# Antibody substitutions against a YebC/PmpR family regulator

Our target is a YebC/PmpR family DNA-binding transcriptional regulator from Carnobacteriaceae.

Target sequence, possibly a single domain: MEIALLLEITDFQQAVVYSPQTKKDYSVELTADQAELYQSMLESIENDEDVYVHFDKENMQLTYLDSE

Starting antibody Fv, numbered sequentially along each chain: VH: EVQLVESGGGLVQPGGSLRLSCAASGFTLDGNWMNWVRQAPGKGLEWVGEILNLYGDETTHYAESVKGRFTISRDDSKNSLYLQMNSLKTEDTAVYYCARDLVPTPYPRTDDERKEPWGQGTTVTVSS VL: DIVMTQTPLSLSVTPGQPASISCKSSQSRSPRSSRRLFNWVLQKPGQSPQRLIYEASNRDSGVPDRFSGSGSGTDFTLKISRVEAEDVGVYYCMQTWAPITFGQGTKLEIK

Backbone model:
Amino acid sequence: MEIALLLEITDFQQAVVYSPQTKKDYSVELTADQAELYQSMLESIENDEDVYVHFDKENMQLTYLDSE
Amino acid sequence: EVQLVESGGGLVQPGGSLRLSCAASGFTLDGNWMNWVRQAPGKGLEWVGEILNLYGDETTHYAESVKGRFTISRDDSKNSLYLQMNSLKTEDTAVYYCARDLVPTPYPRTDDERKEPWGQGTTVTVSS
Amino acid sequence: DIVMTQTPLSLSVTPGQPASISCKSSQSRSPRSSRRLFNWVLQKPGQSPQRLIYEASNRDSGVPDRFSGSGSGTDFTLKISRVEAEDVGVYYCMQTWAPITFGQGTKLEIK
């Protein structure tokens, strides 16, 4: 489990995330609920802010919805 | 308070070996990208390599010009970073710096934690 | 490797006048992430490099407010609103989202 930067959400409900630990981008499939949540977060943040996500690189999924 | 100090530079003949050290204080090496950067006389900055040790995993990367000849290591008990240089060439002549590159995090950092120090460098001269 | 290209490579400025240095990267992250992992470094004569600007636009402690950084994506700019004699040195841009690369450096001199 690691912290990654959410770069974008594509038309096919995939998140592109950047892992600072590997210095690589990963494309991760989202559930519909995750896509809605993270798209809303990207739309609501200021231009110079980042969205951080919990990324499970072993299973290639976002494992935690940021609720707080 | 956050500080990096390089040592171990000197004069060496082509084909020789040298080991550089970088002592860190004010922070621990674990969880930080640590880098070696060099500057040949009259030239710009050139990245040499990096090491991250996090959660028991060690990741290293090297510039193509030094791959196979240079090895980065660390000793967390001494809070020190090392550069082993083998098969030295005249083009390796440079001042060598160590530097910390902070990993992005959502958590606030203090002013000291946000510092990205460079050491003052140690000079390596490779000459016949 | 990500190539960072600085322009100009040399800059001679009358004291009190503005200066501007451009840095372009060969690859991009999203605008937000590219800024996060982009820095400016100053090397004054006879000194080691020191970070000047982090995350594209944030001044390090002790850096005068006449220095400003901006940009995102592939295009970044460092501006000095009124150049002073103490500003001489070589300015490097650098990216850290991949293994570090530096621009070629811009030497700032006083005319």

Every structure and outcome here is a model's prediction, untested by experiment.

## 1. Heavy W33Y

We begin with heavy W33Y, which the model finds less likely to bind than the starting design, our first incumbent. In CDR-H1, Trp33 hydrogen-bonds to the backbone of target Pro20 and rests against Lys23. With tyrosine, the antibody cannot be placed reliably, which suggests that an aromatic ring alone is not enough here.

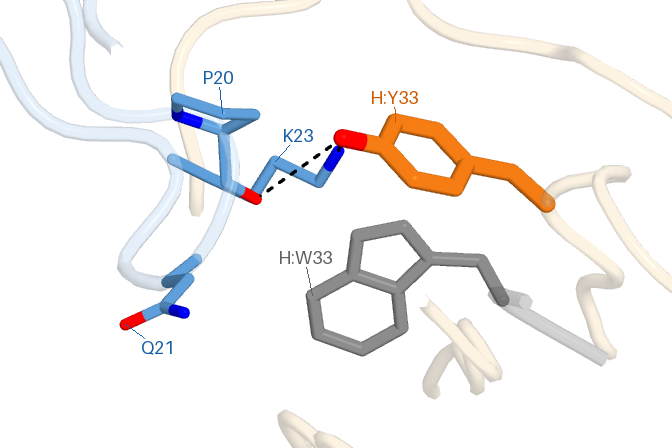
Heavy W33Y is shown with the old side chain in gray, the new one in orange, and target Pro20, Gln21 and Lys23 in blue. Dashes in these pictures mark polar contacts in a single prediction; the description keeps to bonds found in a majority of the models.

## 2. Light R32G

Light R32G also lowers the predicted chance of binding. Arg32, in CDR-L1, lies against target Ile45 and Glu49 and hydrogen-bonds to the latter's backbone. The mutant has no dependable docking, perhaps because glycine removes the long side chain and loosens the loop.

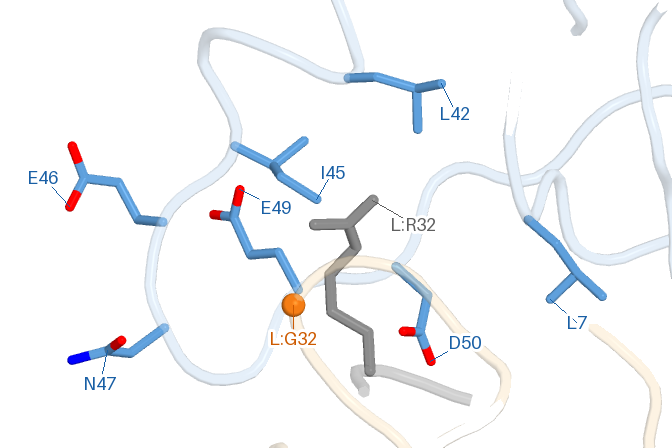
Light R32G appears with target Leu7, Leu42, Ile45, Glu49 and their neighbors.

## 3. Heavy W33Y with light S30D, W97S and A98P

Now we combine heavy W33Y with light S30D, W97S and A98P, and the mutant is less likely to bind, by the model. In the incumbent's light chain, Ser30 meets target Leu7, Trp97 holds target Tyr18 through packing and a backbone hydrogen bond, and Ala98 grazes the surface. The mutant's placement is too uncertain to read. Heavy W33Y is unfavorable alone, so we learn little about its companions.

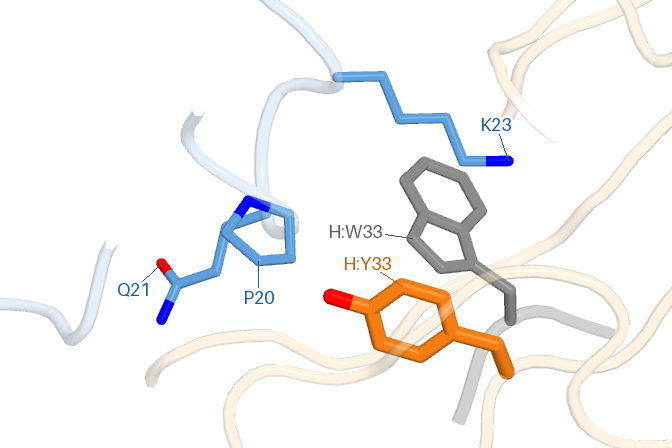
Heavy W33Y is overlaid on the incumbent's pose, beside target Pro20, Gln21 and Lys23.

## 4. Heavy D101E

With heavy D101E, the model rates binding more likely, and we have a new incumbent. Asp101, in CDR-H3, forms a salt bridge with target Lys23, yet the longer glutamate makes no lasting contact. Meanwhile, heavy Trp33 gains packing against target Pro20, and heavy Leu52 against target Thr22 and Lys23. The benefit may therefore come indirectly, through a closer fit nearby.

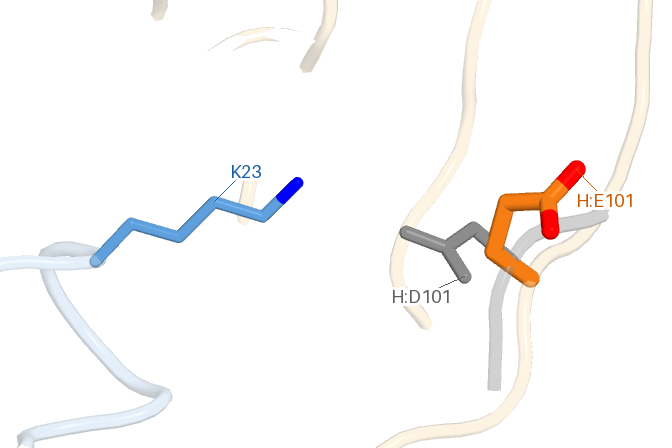
Heavy D101E is drawn with target Lys23.

## 5. Heavy W33E

Heavy W33E makes predicted binding less likely. Glutamate touches target Gln21 but gives up tryptophan's hydrogen bond to Pro20 and its packing against Pro20 and Lys23. Heavy Glu101 gains a salt bridge to target Lys23, which does not compensate. Taken with the tyrosine result, this points to a need for the broad indole ring.

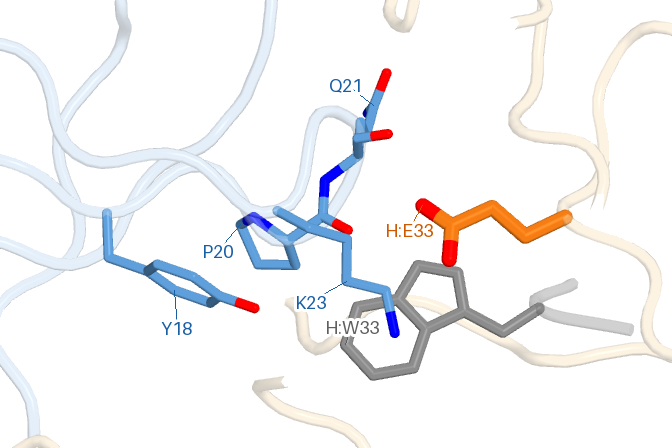
Heavy W33E sits among target Tyr18, Pro20, Gln21 and Lys23.

## 6. Heavy L54Q

Heavy L54Q leaves the modelled likelihood of binding about the same, so we keep leucine. In CDR-H2, Leu54 contacts target Pro20 and Gln21, whereas glutamine finds no regular partner. Other contacts shift: heavy Trp33 loses its hydrogen bond to target Pro20, but it and heavy Pro104 now reach target Tyr18. Such gains and losses may simply cancel.

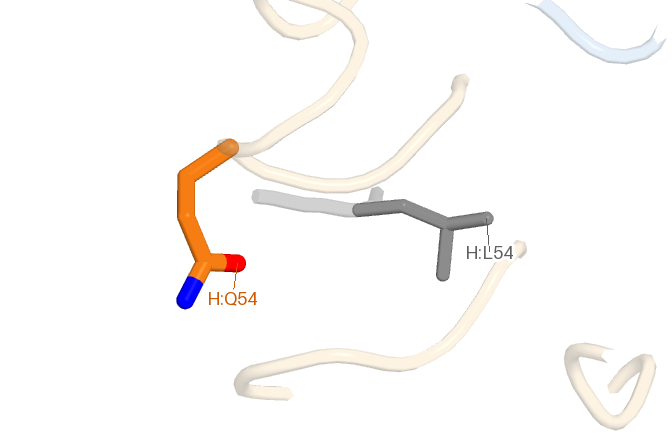
Heavy L54Q is shown with the incumbent overlaid on the new pose and no target residue near enough to draw.

## 7. Heavy L52F

Next comes heavy L52F, which is more likely to bind, by the model, and becomes the incumbent. Leu52, in CDR-H2, touches target Gln21, Thr22 and Lys23, while phenylalanine keeps only Gln21. But look at the neighbors. Heavy Trp33 shifts its packing from target Pro20 to Gln21 and Thr22, and heavy Glu101 bridges to target Lys23. The ring may seat this target loop better, even though heavy Leu54 loses its packing.

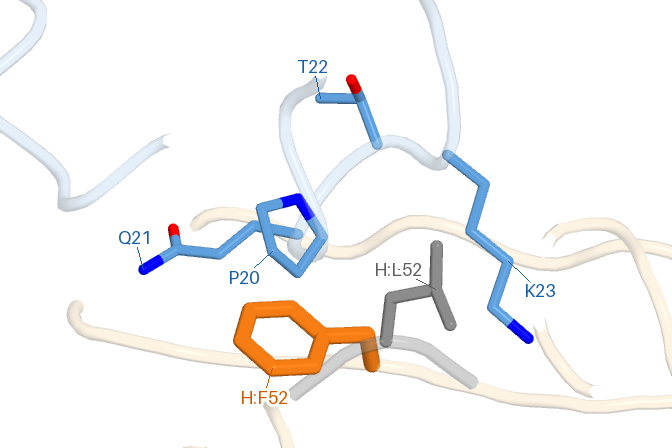
Heavy L52F faces target Pro20, Gln21, Thr22 and Lys23.

## 8. Heavy E50R

The model judges heavy E50R far less likely to bind. Glu50, in CDR-H2, forms a salt bridge with target Lys23. Arginine still touches that lysine, but now two positive charges sit close together. Trading attraction for repulsion is the probable cause.

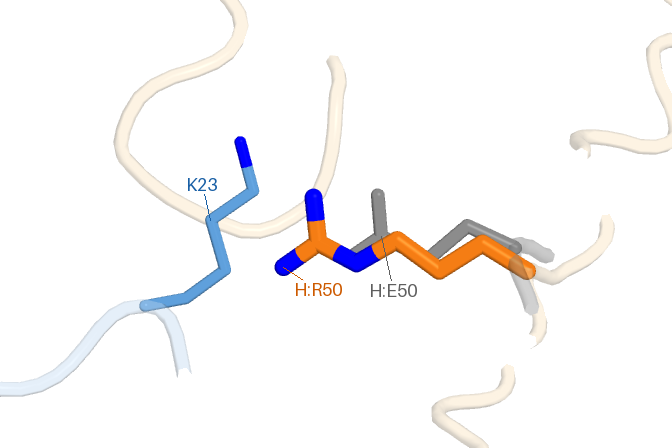
Heavy E50R is seen beside target Lys23.

## 9. Light R36Y

Light R36Y is about as likely to bind as the incumbent, by the model, and is set aside. Arg36, in CDR-L1, makes a salt bridge with target Asp50 and a hydrogen bond with Tyr52. Tyrosine keeps neither. However, light Ser33 now hydrogen-bonds to target Asp50, and light Ser34 to the backbone of target Asp48, so the loop seems able to compensate.

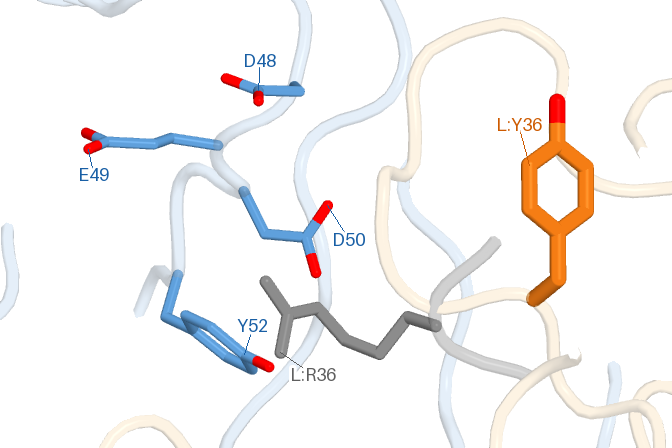
Light R36Y appears with target Asp48, Glu49, Asp50 and Tyr52.

## 10. Heavy F52R, P104L and Y107H with light R35S

Together, heavy F52R, P104L and Y107H and light R35S make binding far less likely in the model. Heavy Arg52 contacts target Thr22 where phenylalanine meets Gln21, and heavy Trp33 loses its hydrogen bond to target Pro20. Heavy Leu104 retains proline's contact with that same Pro20, while the other two substitutions remove only faint contacts. Disturbance around heavy Trp33 is plausible, but we cannot single out a substitution.

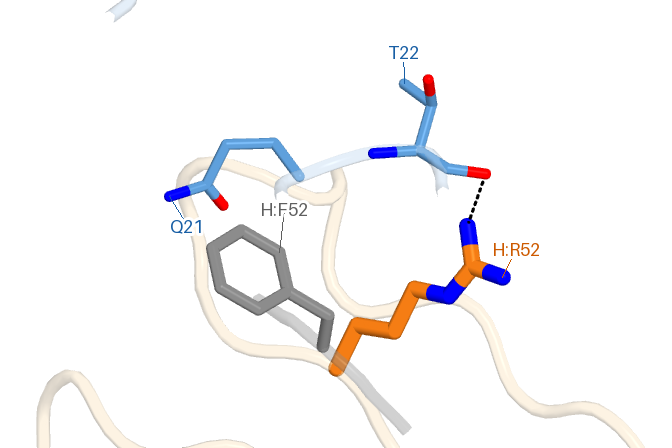
Heavy F52R is drawn with target Gln21 and Thr22.

## 11. Heavy F52T and Y107W with light R29Y and R32E

For heavy F52T and Y107W with light R29Y and R32E, the predicted chance of binding falls sharply. No trustworthy arrangement emerges, so we reason from the incumbent. There, light Arg29 pairs with target Asp25, and light Arg32 lies against target Glu49. Removing both positive charges and adding a negative one probably suits this acidic surface poorly, although the heavy substitutions may contribute too.

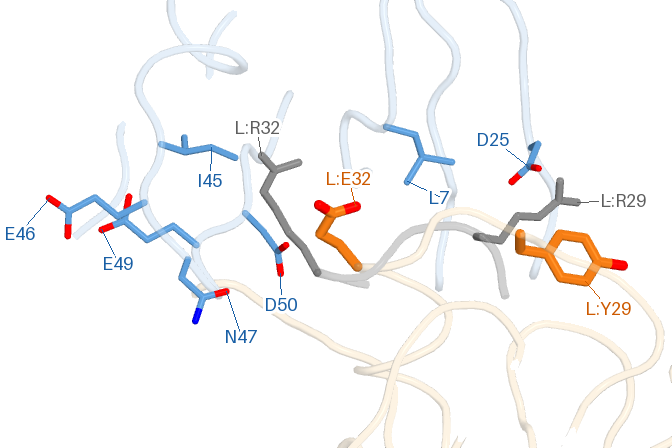
Light R32E and R29Y are shown with target residues including Leu7, Asp25, Ile45 and Glu49.

## 12. Heavy F52L, E101D and Y107W with light S33I

This mutant carries heavy F52L, E101D and Y107W with light S33I, and the model considers it less likely to bind. Light Ile33 settles against target Leu5, Leu7 and Tyr18, where serine makes little contact, while heavy Trp107 stays marginal. Heavy Leu52 and Asp101 still meet target Gln21 and Lys23, respectively, but they undo two favorable substitutions. That could mask any benefit from isoleucine.

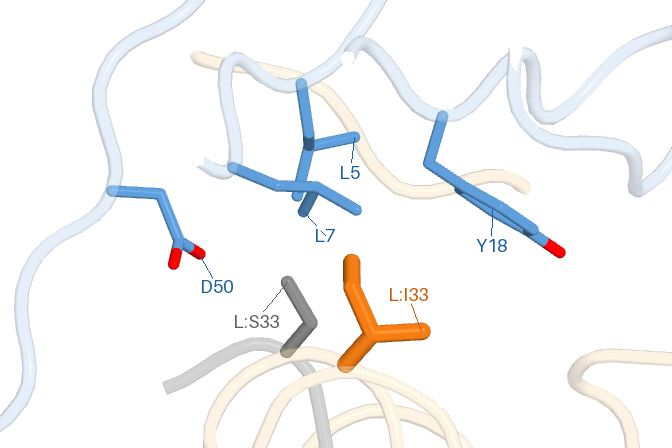
Light S33I sits near target Leu5, Leu7, Tyr18 and Asp50.

## 13. Light R36S

After light R36S, the computed likelihood of binding is essentially unchanged, and the incumbent stays. Serine replaces arginine's salt bridge to target Asp50 with a hydrogen bond and loses the link to Tyr52. Since tyrosine is tolerated too, this particular charge appears dispensable.

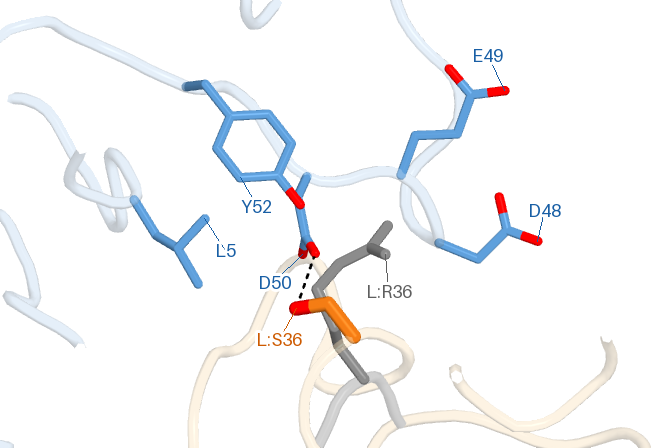
Light R36S appears with target Leu5, Asp48, Glu49, Asp50 and Tyr52.

## 14. Light A98I

Light A98I is less likely to bind, according to the model. In CDR-L3, Ala98 hydrogen-bonds through its backbone to target Lys23. Isoleucine leans on the lysine without that bond, and light Trp97 loses its backbone bond to target Tyr18. The branched side chain may be pushing the loop out of position.

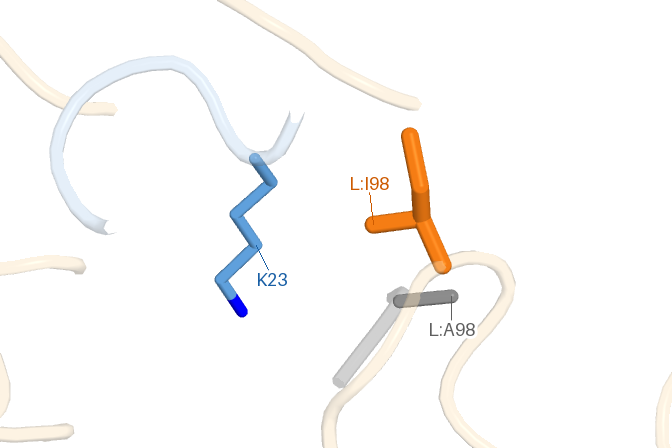
Light A98I is seen with target Lys23.

## 15. Heavy Y107V with light S30N, S33L and W97S

Heavy Y107V with light S30N, S33L and W97S raises the predicted likelihood of binding, and all four enter the incumbent. Light Asn30 touches target Leu7 and hydrogen-bonds to its backbone, while light Leu33 nestles against target Leu7 and Tyr18. The serines they replace make little or no contact. Light Ser97 gives up the backbone bond to target Tyr18, and heavy Val107 loses only glancing contacts. Better coverage of the hydrophobic strands is a reasonable explanation, but none of these substitutions is tested alone.

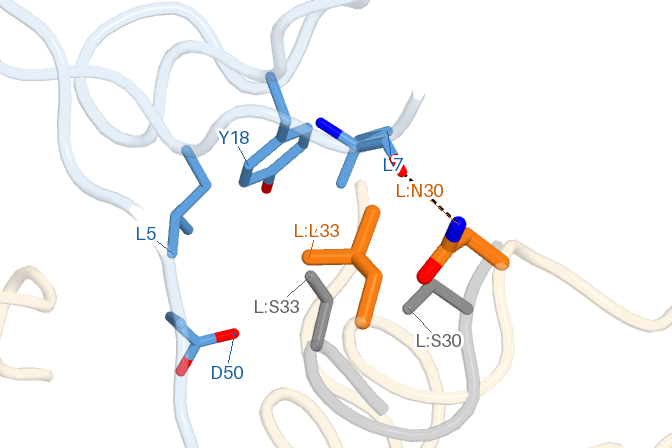
Light S33L and S30N are drawn with target Leu5, Leu7, Tyr18 and Asp50.

## 16. Light L37V

Binding becomes less likely, by the model, with light L37V, so leucine stays. Leu37, in CDR-L1, only brushes target Tyr18, and the shorter valine makes no consistent contact. Heavy Thr105 also loses a backbone hydrogen bond to target Tyr52. The local contacts alone do not explain the drop.

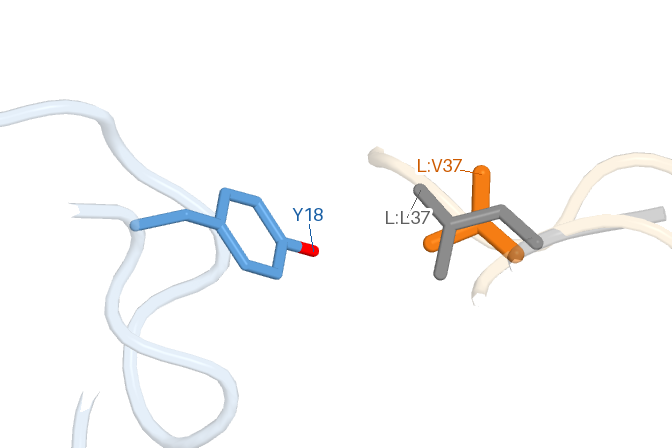
Light L37V is shown with target Tyr18.

## What this target wants

Our best design is mutant 15, carrying heavy L52F, D101E and Y107V and light S30N, S33L and W97S. The model finds it far more likely to bind than the starting antibody, with moderate confidence in its interface.

Here is its sequence: VH: EVQLVESGGGLVQPGGSLRLSCAASGFTLDGNWMNWVRQAPGKGLEWVGEIFNLYGDETTHYAESVKGRFTISRDDSKNSLYLQMNSLKTEDTAVYYCARELVPTPVPRTDDERKEPWGQGTTVTVSS VL: DIVMTQTPLSLSVTPGQPASISCKSSQSRNPRLSRRLFNWVLQKPGQSPQRLIYEASNRDSGVPDRFSGSGSGTDFTLKISRVEAEDVGVYYCMQTSAPITFGQGTKLEIK

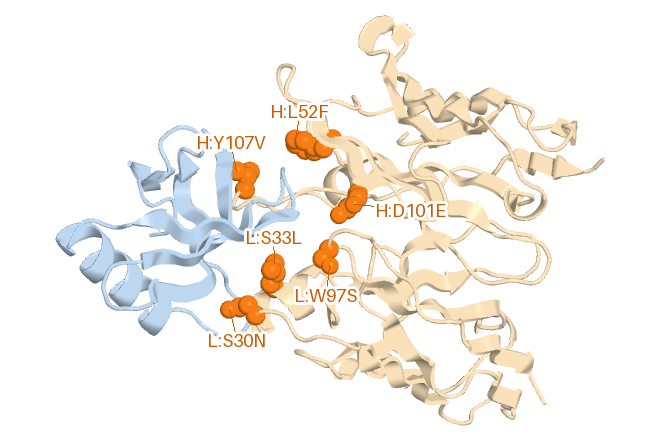
The whole complex shows the target in pale blue and the antibody in pale orange, with side chains that differ from the start as orange spheres.

So what do the predictions favor? First, a close fit around the target loop from Pro20 through to Lys23. On the heavy chain, that means tryptophan at 33, phenylalanine over leucine at 52, and glutamates at 50 and 101 to meet the lysine. Heavy Val103 through Pro106 extend the interface across target Pro20, Leu5, Ile3 and Tyr52.

Second, they favor light Arg29 and Arg32 facing target Asp25 and Glu49, with the more direct evidence for Arg32. Light Asn30 and a hydrophobic Leu33 appear to suit target Leu7 and Tyr18, though their support comes only from a combined mutant. Heavy 54 and light 36 tolerate the replacements tried.

Finally, the predictions argue against a positive charge at heavy 50, tyrosine or glutamate at heavy 33, glycine at light 32, a bulkier isoleucine at light 98, and shortening light Leu37 to valine.